# Mutational analysis of a nanobody designed against rat cystatin-12

Target, cystatin-12 from Rattus norvegicus: KFIEIDKNEEEFAMSMEHVLFHFNENQNDDFAYKFLRVRRSLRKKYTQKYLVDLEMGRTLCGKYDEDIDNCPLQEGPGEKKVRCTYIVETRVWVTEFTILNSTCVQT

Starting nanobody: QLQLVESGGGLVQAGGSLRLSCTASGSRGSMGWFRQGPGKEREFVAYILYYIGRTYYADSVKGRFTISRDNAKNTLYLQMNSLKSEDTAVYYCAALQVRGNTAYNVWGKGTRVTVSS

This is the structural model for those sequences.
Amino acid sequence: KFIEIDKNEEEFAMSMEHVLFHFNENQNDDFAYKFLRVRRSLRKKYTQKYLVDLEMGRTLCGKYDEDIDNCPLQEGPGEKKVRCTYIVETRVWVTEFTILNSTCVQT
Amino acid sequence: QLQLVESGGGLVQAGGSLRLSCTASGSRGSMGWFRQGPGKEREFVAYILYYIGRTYYADSVKGRFTISRDNAKNTLYLQMNSLKSEDTAVYYCAALQVRGNTAYNVWGKGTRVTVSS
């Protein structure tokens, strides 16, 4: 059973970062996406499996530019946002993260 | 393929300072430092997130150690101040790499830090 957790919990924050990195590495867009907000932050009770439900937006920066979080979002014709839900198994003691499931929709 | 090369380890007296470096060869995500002391399990020391640059520290090093990066040189640093004998360990650099649907850490070979009292 998944239960609500604080999105600022270290393991969840690390999971969020890793799924964003995975998203940017695997999508065909030349522009990097950054976090917009966390919709749901859940953990499966008695496990290290997290449900990461977040929105991301396309920025003006490329995938390998530094400091993407401070990069402006594209607006108007270039605006693109996605909502993705991930199930992530997190082994924080070795900083390993495995995406078990993912679903993304453009919003 | 991502490779990590640590440097900067050595012998230092208690109260002293040391700066570790880790240079990455290739694309990578978040990076961090771990350490393994004599007879102990490998433990988390410090981590810096790739995109937002937020840093995290183990309680035992807060206020004494500072993690930083130079993205232009693809290099991670660990500034260690006010060193104590319990900081003696092999220090490992780790960096995230994506492979299919899985994100794994790649580990360096480590650099030894010895703090004499």
């Amino acid at each position: 059973k998944f239960i609500e957790i604080d999105k600022n919990e270290e393991e969840f924050a690390m999971s969020m970062e890793h799924v964003l990195f995975h998203f940017n590495e695997n999508q065909n867009d030349d522009f990097a996406y950054k976090f917009l907000r966390v919709r749901r932050s859940l953990r499966k009770k008695y496990t290290q499996k997290y449900l990461v439900d977040l929105e991301m937006g396309r920025t003006l920066c490329g995938k390998y530019d530094e400091d993407i979080d401070n990069c402006p979002l594209q607006e108007g014709p270039g605006e693109k946002k996605v909502r993705c839900t991930y199930i992530v198994e997190t082994r924080v003691w070795v900083t390993e993260f495995t995406i078990l499931n993912s679903t993304c929709v453009q919003t | 393929q991502l490779q990590l090369v640590e440097s900067g380890g050595g012998l230092v007296q208690a109260g002293g300072s040391l700066r570790l470096s880790c240079t990455a060869s290739g694309s990578r995500g978040s990076m961090g430092w771990f350490r393994q002391g004599p007879g102990k399990e490998r433990e988390f020391v410090a981590y810096i997130l790739y995109y937002i640059g937020r840093t995290y520290y183990a309680d035992s090093v807060k206020g004494r150690f500072t993690i930083s990066r130079d993205n232009a040189k693809n290099t991670l640093y660990l500034q260690m101040n006010s060193l104590k004998s319990e900081d003696t360990a092999v220090y490992y650099c780790a960096a995230l790499q994506v492979r299919g649907n899985t994100a794994y850490n790649v580990w360096g070979k480590g650099t030894r830090v010895t703090v004499s009292s």

The site spans a target helix carrying Met14, Glu17, Leu20, Phe21 and His22, a strand from Thr95 to Ile99, and a loop around Glu66. Binder residues 49 to 52 meet the helix and loop, while binder residues 101 to 105 follow the strand. Numbering is sequential along each chain and follows no antibody scheme.

All structures and binding outcomes here are computed predictions, not measurements. Each variant is made from the current lead, initially the starting nanobody.

## 1. R28T

R28T shortens binder Arg28, which only grazes target Phe21. Predicted engagement is comparable to that of the current lead, and the mutation is not kept. Thr28 is equally peripheral to Phe21, suggesting that neither side chain contributes much here.

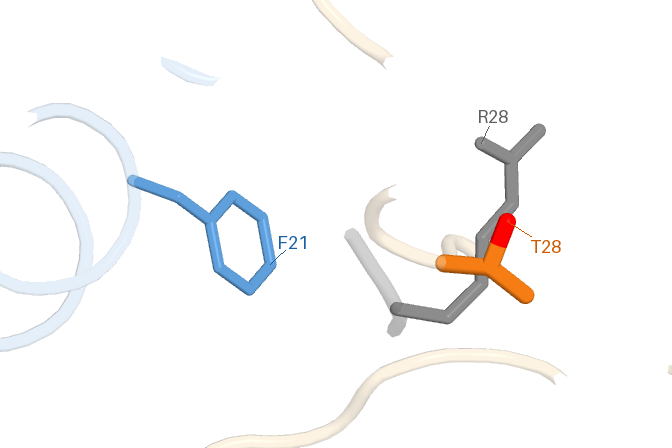
R28T beside target Phe21, with the old side chain in gray, the new one in orange and the target in blue. Each close-up shows one of several predicted models, with close polar atoms joined by dashes; the discussion ignores those that don't recur across predictions.

## 2. Y104R and N105L

Binder Tyr104 makes marginal contact with target Glu96, while binder Asn105 hydrogen-bonds to target Val94 and Thr95. With Y104R and N105L introduced, binding is predicted to improve slightly, and this variant becomes the current lead.

Arg104 forms a salt bridge with Glu96. Leu105 rests against Thr95 and pairs with its backbone. Charge complementarity and strand pairing may both help, but their effects cannot be separated.

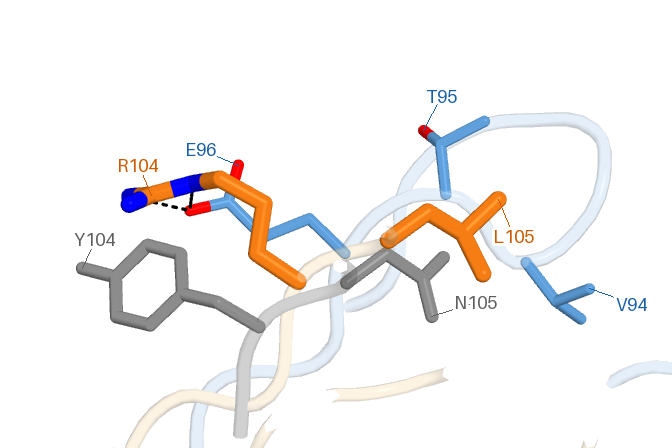
Y104R and N105L with target Val94, Thr95 and Glu96.

## 3. R28T

R28T recurs in the new lead, where binder Arg28 still only brushes target Phe21. Binding is expected to stay level, so Arg28 remains. Threonine again makes little contact, consistent with a position at the rim of the interface.

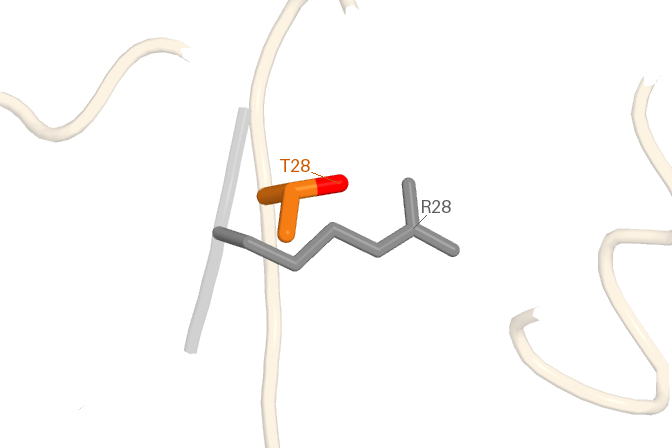
R28T, with no target residue near enough to be drawn.

## 4. G29Q

G29Q adds a side chain to binder Gly29, which has no stable target contact. Predicted binding is stronger, and the mutation is carried forward.

Gln29 also lacks a stable partner, so its own contacts do not explain the gain. Elsewhere, binder Arg28 meets target Tyr64, and binder Ile52 gains packing against target Met16 and a backbone hydrogen bond to target Glu17. An indirect effect on loop shape is possible.

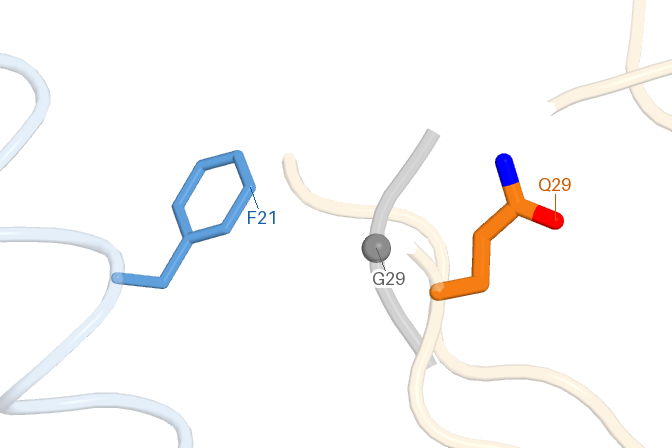
G29Q with target Phe21.

## 5. R104N

R104N removes the charge from binder Arg104, which lies against target Glu96 and forms a salt bridge with it. The variant is predicted to engage the target about as strongly as the current lead and is set aside.

Asn104 keeps the packing without the salt bridge. The charge pair therefore seems dispensable, although a hydrogen bond gained between binder Tyr51 and target Asn24 may compensate.

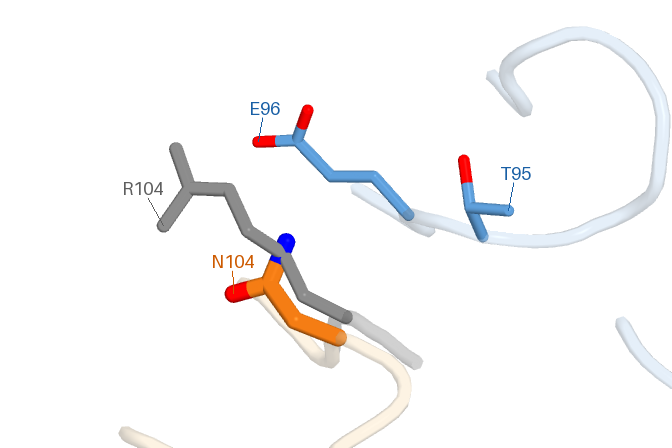
R104N with target Thr95 and Glu96.

## 6. Y50R

Y50R replaces binder Tyr50, which hydrogen-bonds through its backbone to target Glu17 and also bonds to the backbone of target Asp65. Swapped into the current lead, it leaves modelled binding about the same and is not adopted.

Arg50 retains the Glu17 bond but not the Asp65 bond, while binder Arg28 gains a salt bridge to target Glu66. The Glu17 bond needs no particular side chain, which may explain the tolerance.

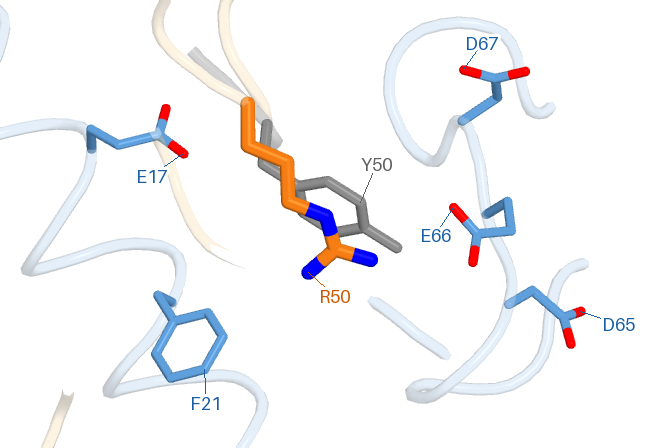
Y50R with target Glu17, Phe21 and Asp65 to Asp67.

## 7. R54I and N101Y

Binder Arg54 hydrogen-bonds to target Asn8, and binder Asn101 to target His18, His22 and Ile99. With R54I and N101Y, predicted engagement is reduced, and the lead is unchanged.

Ile54 has no lasting contact. Tyr101 preserves the backbone bonds but trades the His22 hydrogen bond for packing, and binder Arg104 loses its salt bridge. Lost polar contacts plausibly account for the decline, though neither mutation is isolated.

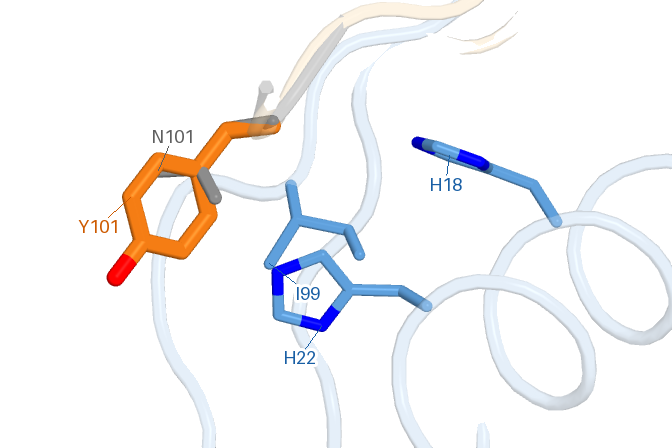
N101Y with target His18, His22 and Ile99.

## 8. Y50R and A103S

Binder Tyr50 bonds to target Glu17 and Asp65, while binder Ala103 touches target His18 and pairs with the backbone of target Phe97. If Y50R and A103S are introduced, binding is predicted to stay about the same, so neither is kept.

Arg50 maintains both bonds, and Ser103 adds a hydrogen bond to His18 while preserving strand pairing. Binder Asn101 loses its own His18 bond and binder Arg54 its bond to target Asn8, perhaps offsetting the addition.

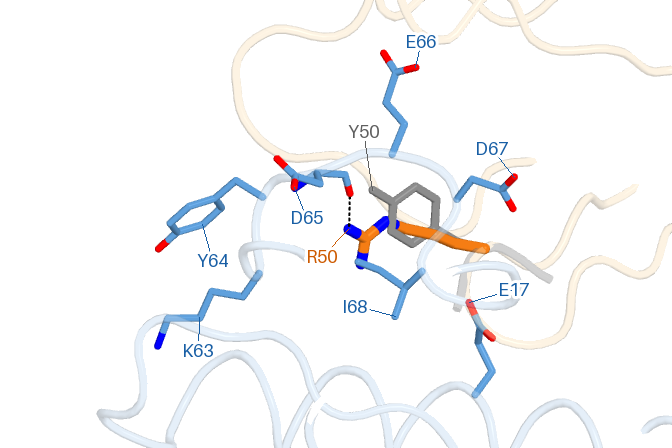
Y50R with target Glu17 and the loop from Lys63 to Ile68.

## 9. L49K and Y51V

Binder Leu49 lies against target Ala13 and Glu17. Binder Tyr51 sits among target Glu17, Leu20, Phe21 and Ile68. Once L49K and Y51V are made, binding is expected to decrease sharply, and the variant is discarded.

No reliable bound arrangement is predicted, so new contacts cannot be assigned. Valine is probably too small to fill the largely hydrophobic tyrosine site, and lysine may bury a charge. Either or both could be responsible.

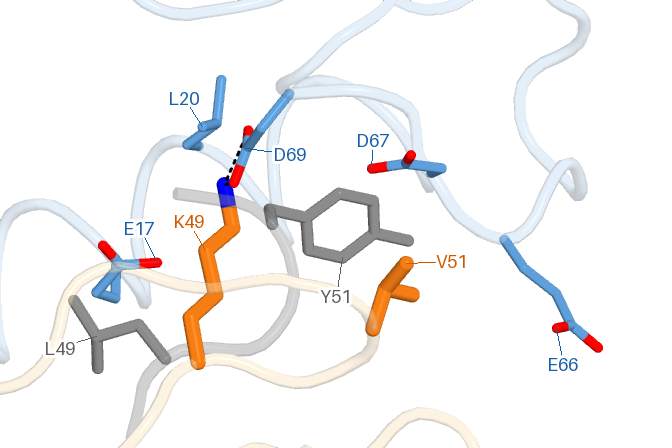
L49K and Y51V, with the old binder overlaid on the new pose, near target Glu17, Leu20, Glu66, Asp67 and Asp69.

## 10. Y50R and V98L

Y50R again replaces the binder tyrosine linking target Glu17 and Asp65, while V98L enlarges binder Val98, which contacts target His18 and Phe21. Computed binding is stronger, and both mutations enter the lead.

Arg50 keeps both hydrogen bonds, and Leu98 spans target Phe21, His22 and Glu25. Because Y50R alone is neutral in the same background, the gain likely depends on leucine's longer reach across the helix, possibly in cooperation with Arg50.

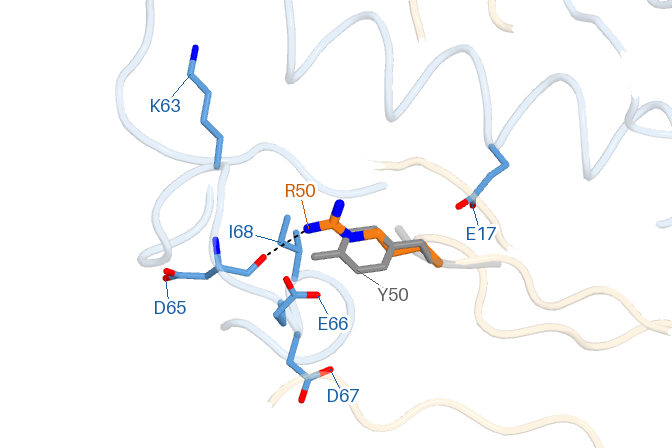
Y50R with target Glu17, Lys63 and Asp65 to Ile68.

## 11. Y51N and L105T

Y51N and L105T introduce small polar side chains where binder Tyr51 contacts target Glu17, Leu20, Phe21 and Ile68, and binder Leu105 contacts target Val94 and Thr95. The variant is predicted to engage the target far less strongly than the current lead and is dropped.

Its placement is too uncertain to define contacts. As in variant 9, a large decline accompanies replacement of Tyr51. This suggests that the ring anchors the interface, although both variants carry a second mutation.

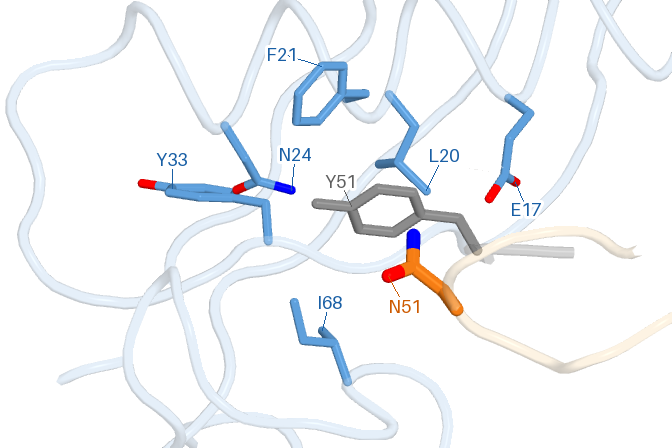
Y51N with target Glu17, Leu20, Phe21, Asn24, Tyr33 and Ile68.

## 12. L96N

L96N places an amide where binder Leu96 rests against target Phe97. Swapped into the current lead, it boosts predicted binding and is retained.

Asn96 hydrogen-bonds to the backbone of target Val94, and binder Leu49 gains contact with target Met14. Exposed backbone groups beside a strand can reward a polar partner, which may outweigh the lost hydrophobic contact.

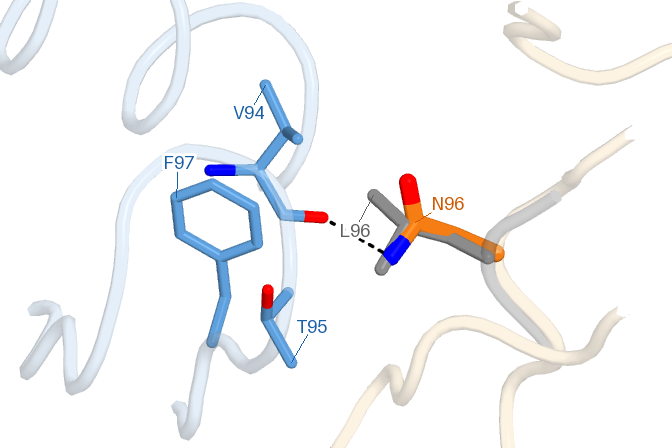
L96N with target Val94, Thr95 and Phe97.

## 13. L49G and N96L

L49G removes the binder side chain touching target Met14 and Glu17, while N96L replaces the amide bonded to target Val94. Modelled engagement is reduced, and the current lead stands.

Gly49 scarcely reaches Glu17, and Leu96 returns to target Phe97 without the hydrogen bond. The reversal at position 96 probably contributes, given variant 12, and lost helix packing may add to the cost.

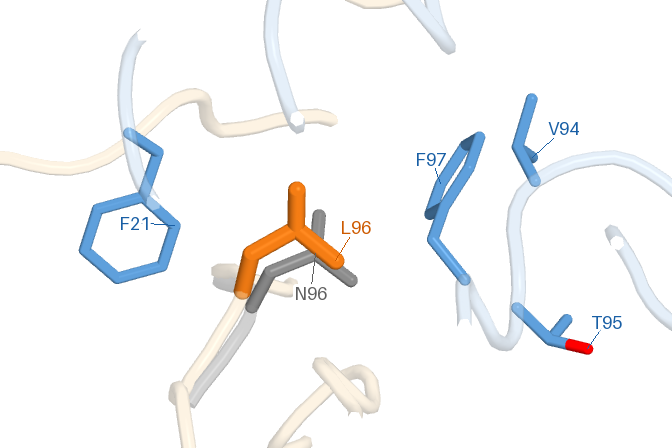
N96L with target Phe21, Val94, Thr95 and Phe97.

## 14. N101D

Binder Asn101 hydrogen-bonds to target His22 and both packs and pairs with target Ile99. If N101D is introduced, binding is predicted to remain similar, and Asn101 stays. Aspartate reproduces these contacts, probably because it has nearly the same shape and also accepts hydrogen bonds.

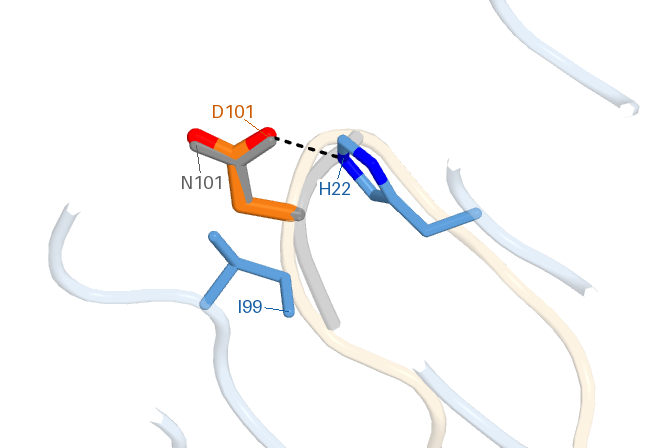
N101D with target His22 and Ile99.

## 15. Q29G and S30G

Binder Gln29 now lies against target Phe21, and binder Ser30 hydrogen-bonds to target Glu17. With Q29G and S30G, binding is expected to increase, and the variant becomes the current lead.

Both glycines make only faint contact. However, binder Arg50 gains a backbone pairing with target Ile68, and binder Arg69 meets target Asp67. Flexibility or reduced bulk may let the binder settle against that loop. Since glutamine outperforms glycine in variant 4, the gain may reflect S30G or the changed background.

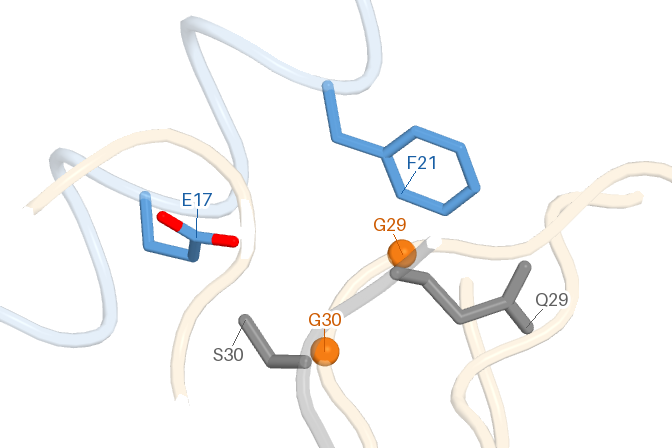
Q29G and S30G with target Glu17 and Phe21.

## 16. N96Y and N101T

Binder Asn96 now bonds to the backbone of target Thr95, while binder Asn101 engages target His22 and Ile99. Predicted binding after N96Y and N101T is about the same, and neither is adopted.

Tyr96 contacts target Met14, Thr95 and Phe97 and hydrogen-bonds to the backbone of target Val94. Thr101 retains only the Ile99 backbone pairing. The changes may each be neutral or may cancel.

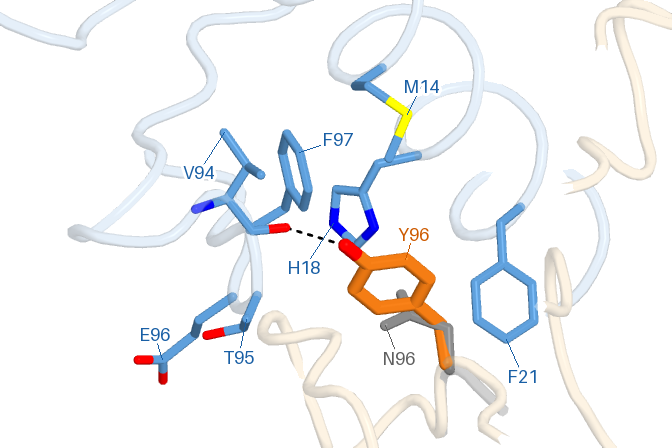
N96Y with target Met14, His18, Phe21 and Val94 to Phe97.

## Final design and target preferences

The best design overall is variant 15: QLQLVESGGGLVQAGGSLRLSCTASGSRGGMGWFRQGPGKEREFVAYILRYIGRTYYADSVKGRFTISRDNAKNTLYLQMNSLKSEDTAVYYCAANQLRGNTARLVWGKGTRVTVSS

It carries S30G, Y50R, L96N, V98L, Y104R and N105L, with position 29 restored to glycine. Its predicted binding is far better than that of the starting nanobody, and its interface is modelled with confidence.

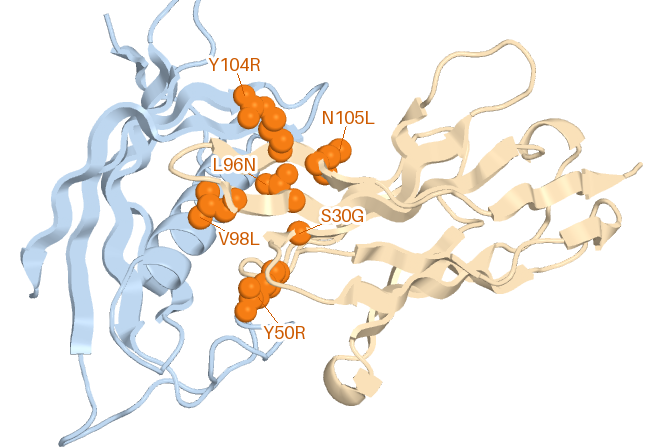
The final complex, with the target in pale blue, the binder in pale orange and side chains that differ from the start as orange spheres.

Along the target helix, the predictions favor substantial hydrophobic side chains: an aromatic ring at binder position 51 against target Leu20, Phe21 and nearby Ile68, and leucines at binder positions 49 and 98. The backbone of binder residues 50 to 52 holds target Glu17.

Along the target strand, they favor backbone pairing through binder positions 101 and 103, with a side chain at binder position 96 that can hydrogen-bond to the target backbone. At binder position 101, asparagine or aspartate suits target His22. Binder Arg104 and Leu105 help slightly as a pair, though the charge appears optional.

The acidic target loop is met by binder Arg28, Arg50 and Arg69, although arginine at position 50 brings no predicted gain alone. Glycines at binder positions 29 and 30 are favored together. The predictions argue against shrinking binder Tyr51, charging or removing the Leu49 side chain, and replacing Arg54 and Asn101 together with more hydrophobic residues, though each of these cautions rests on paired mutations.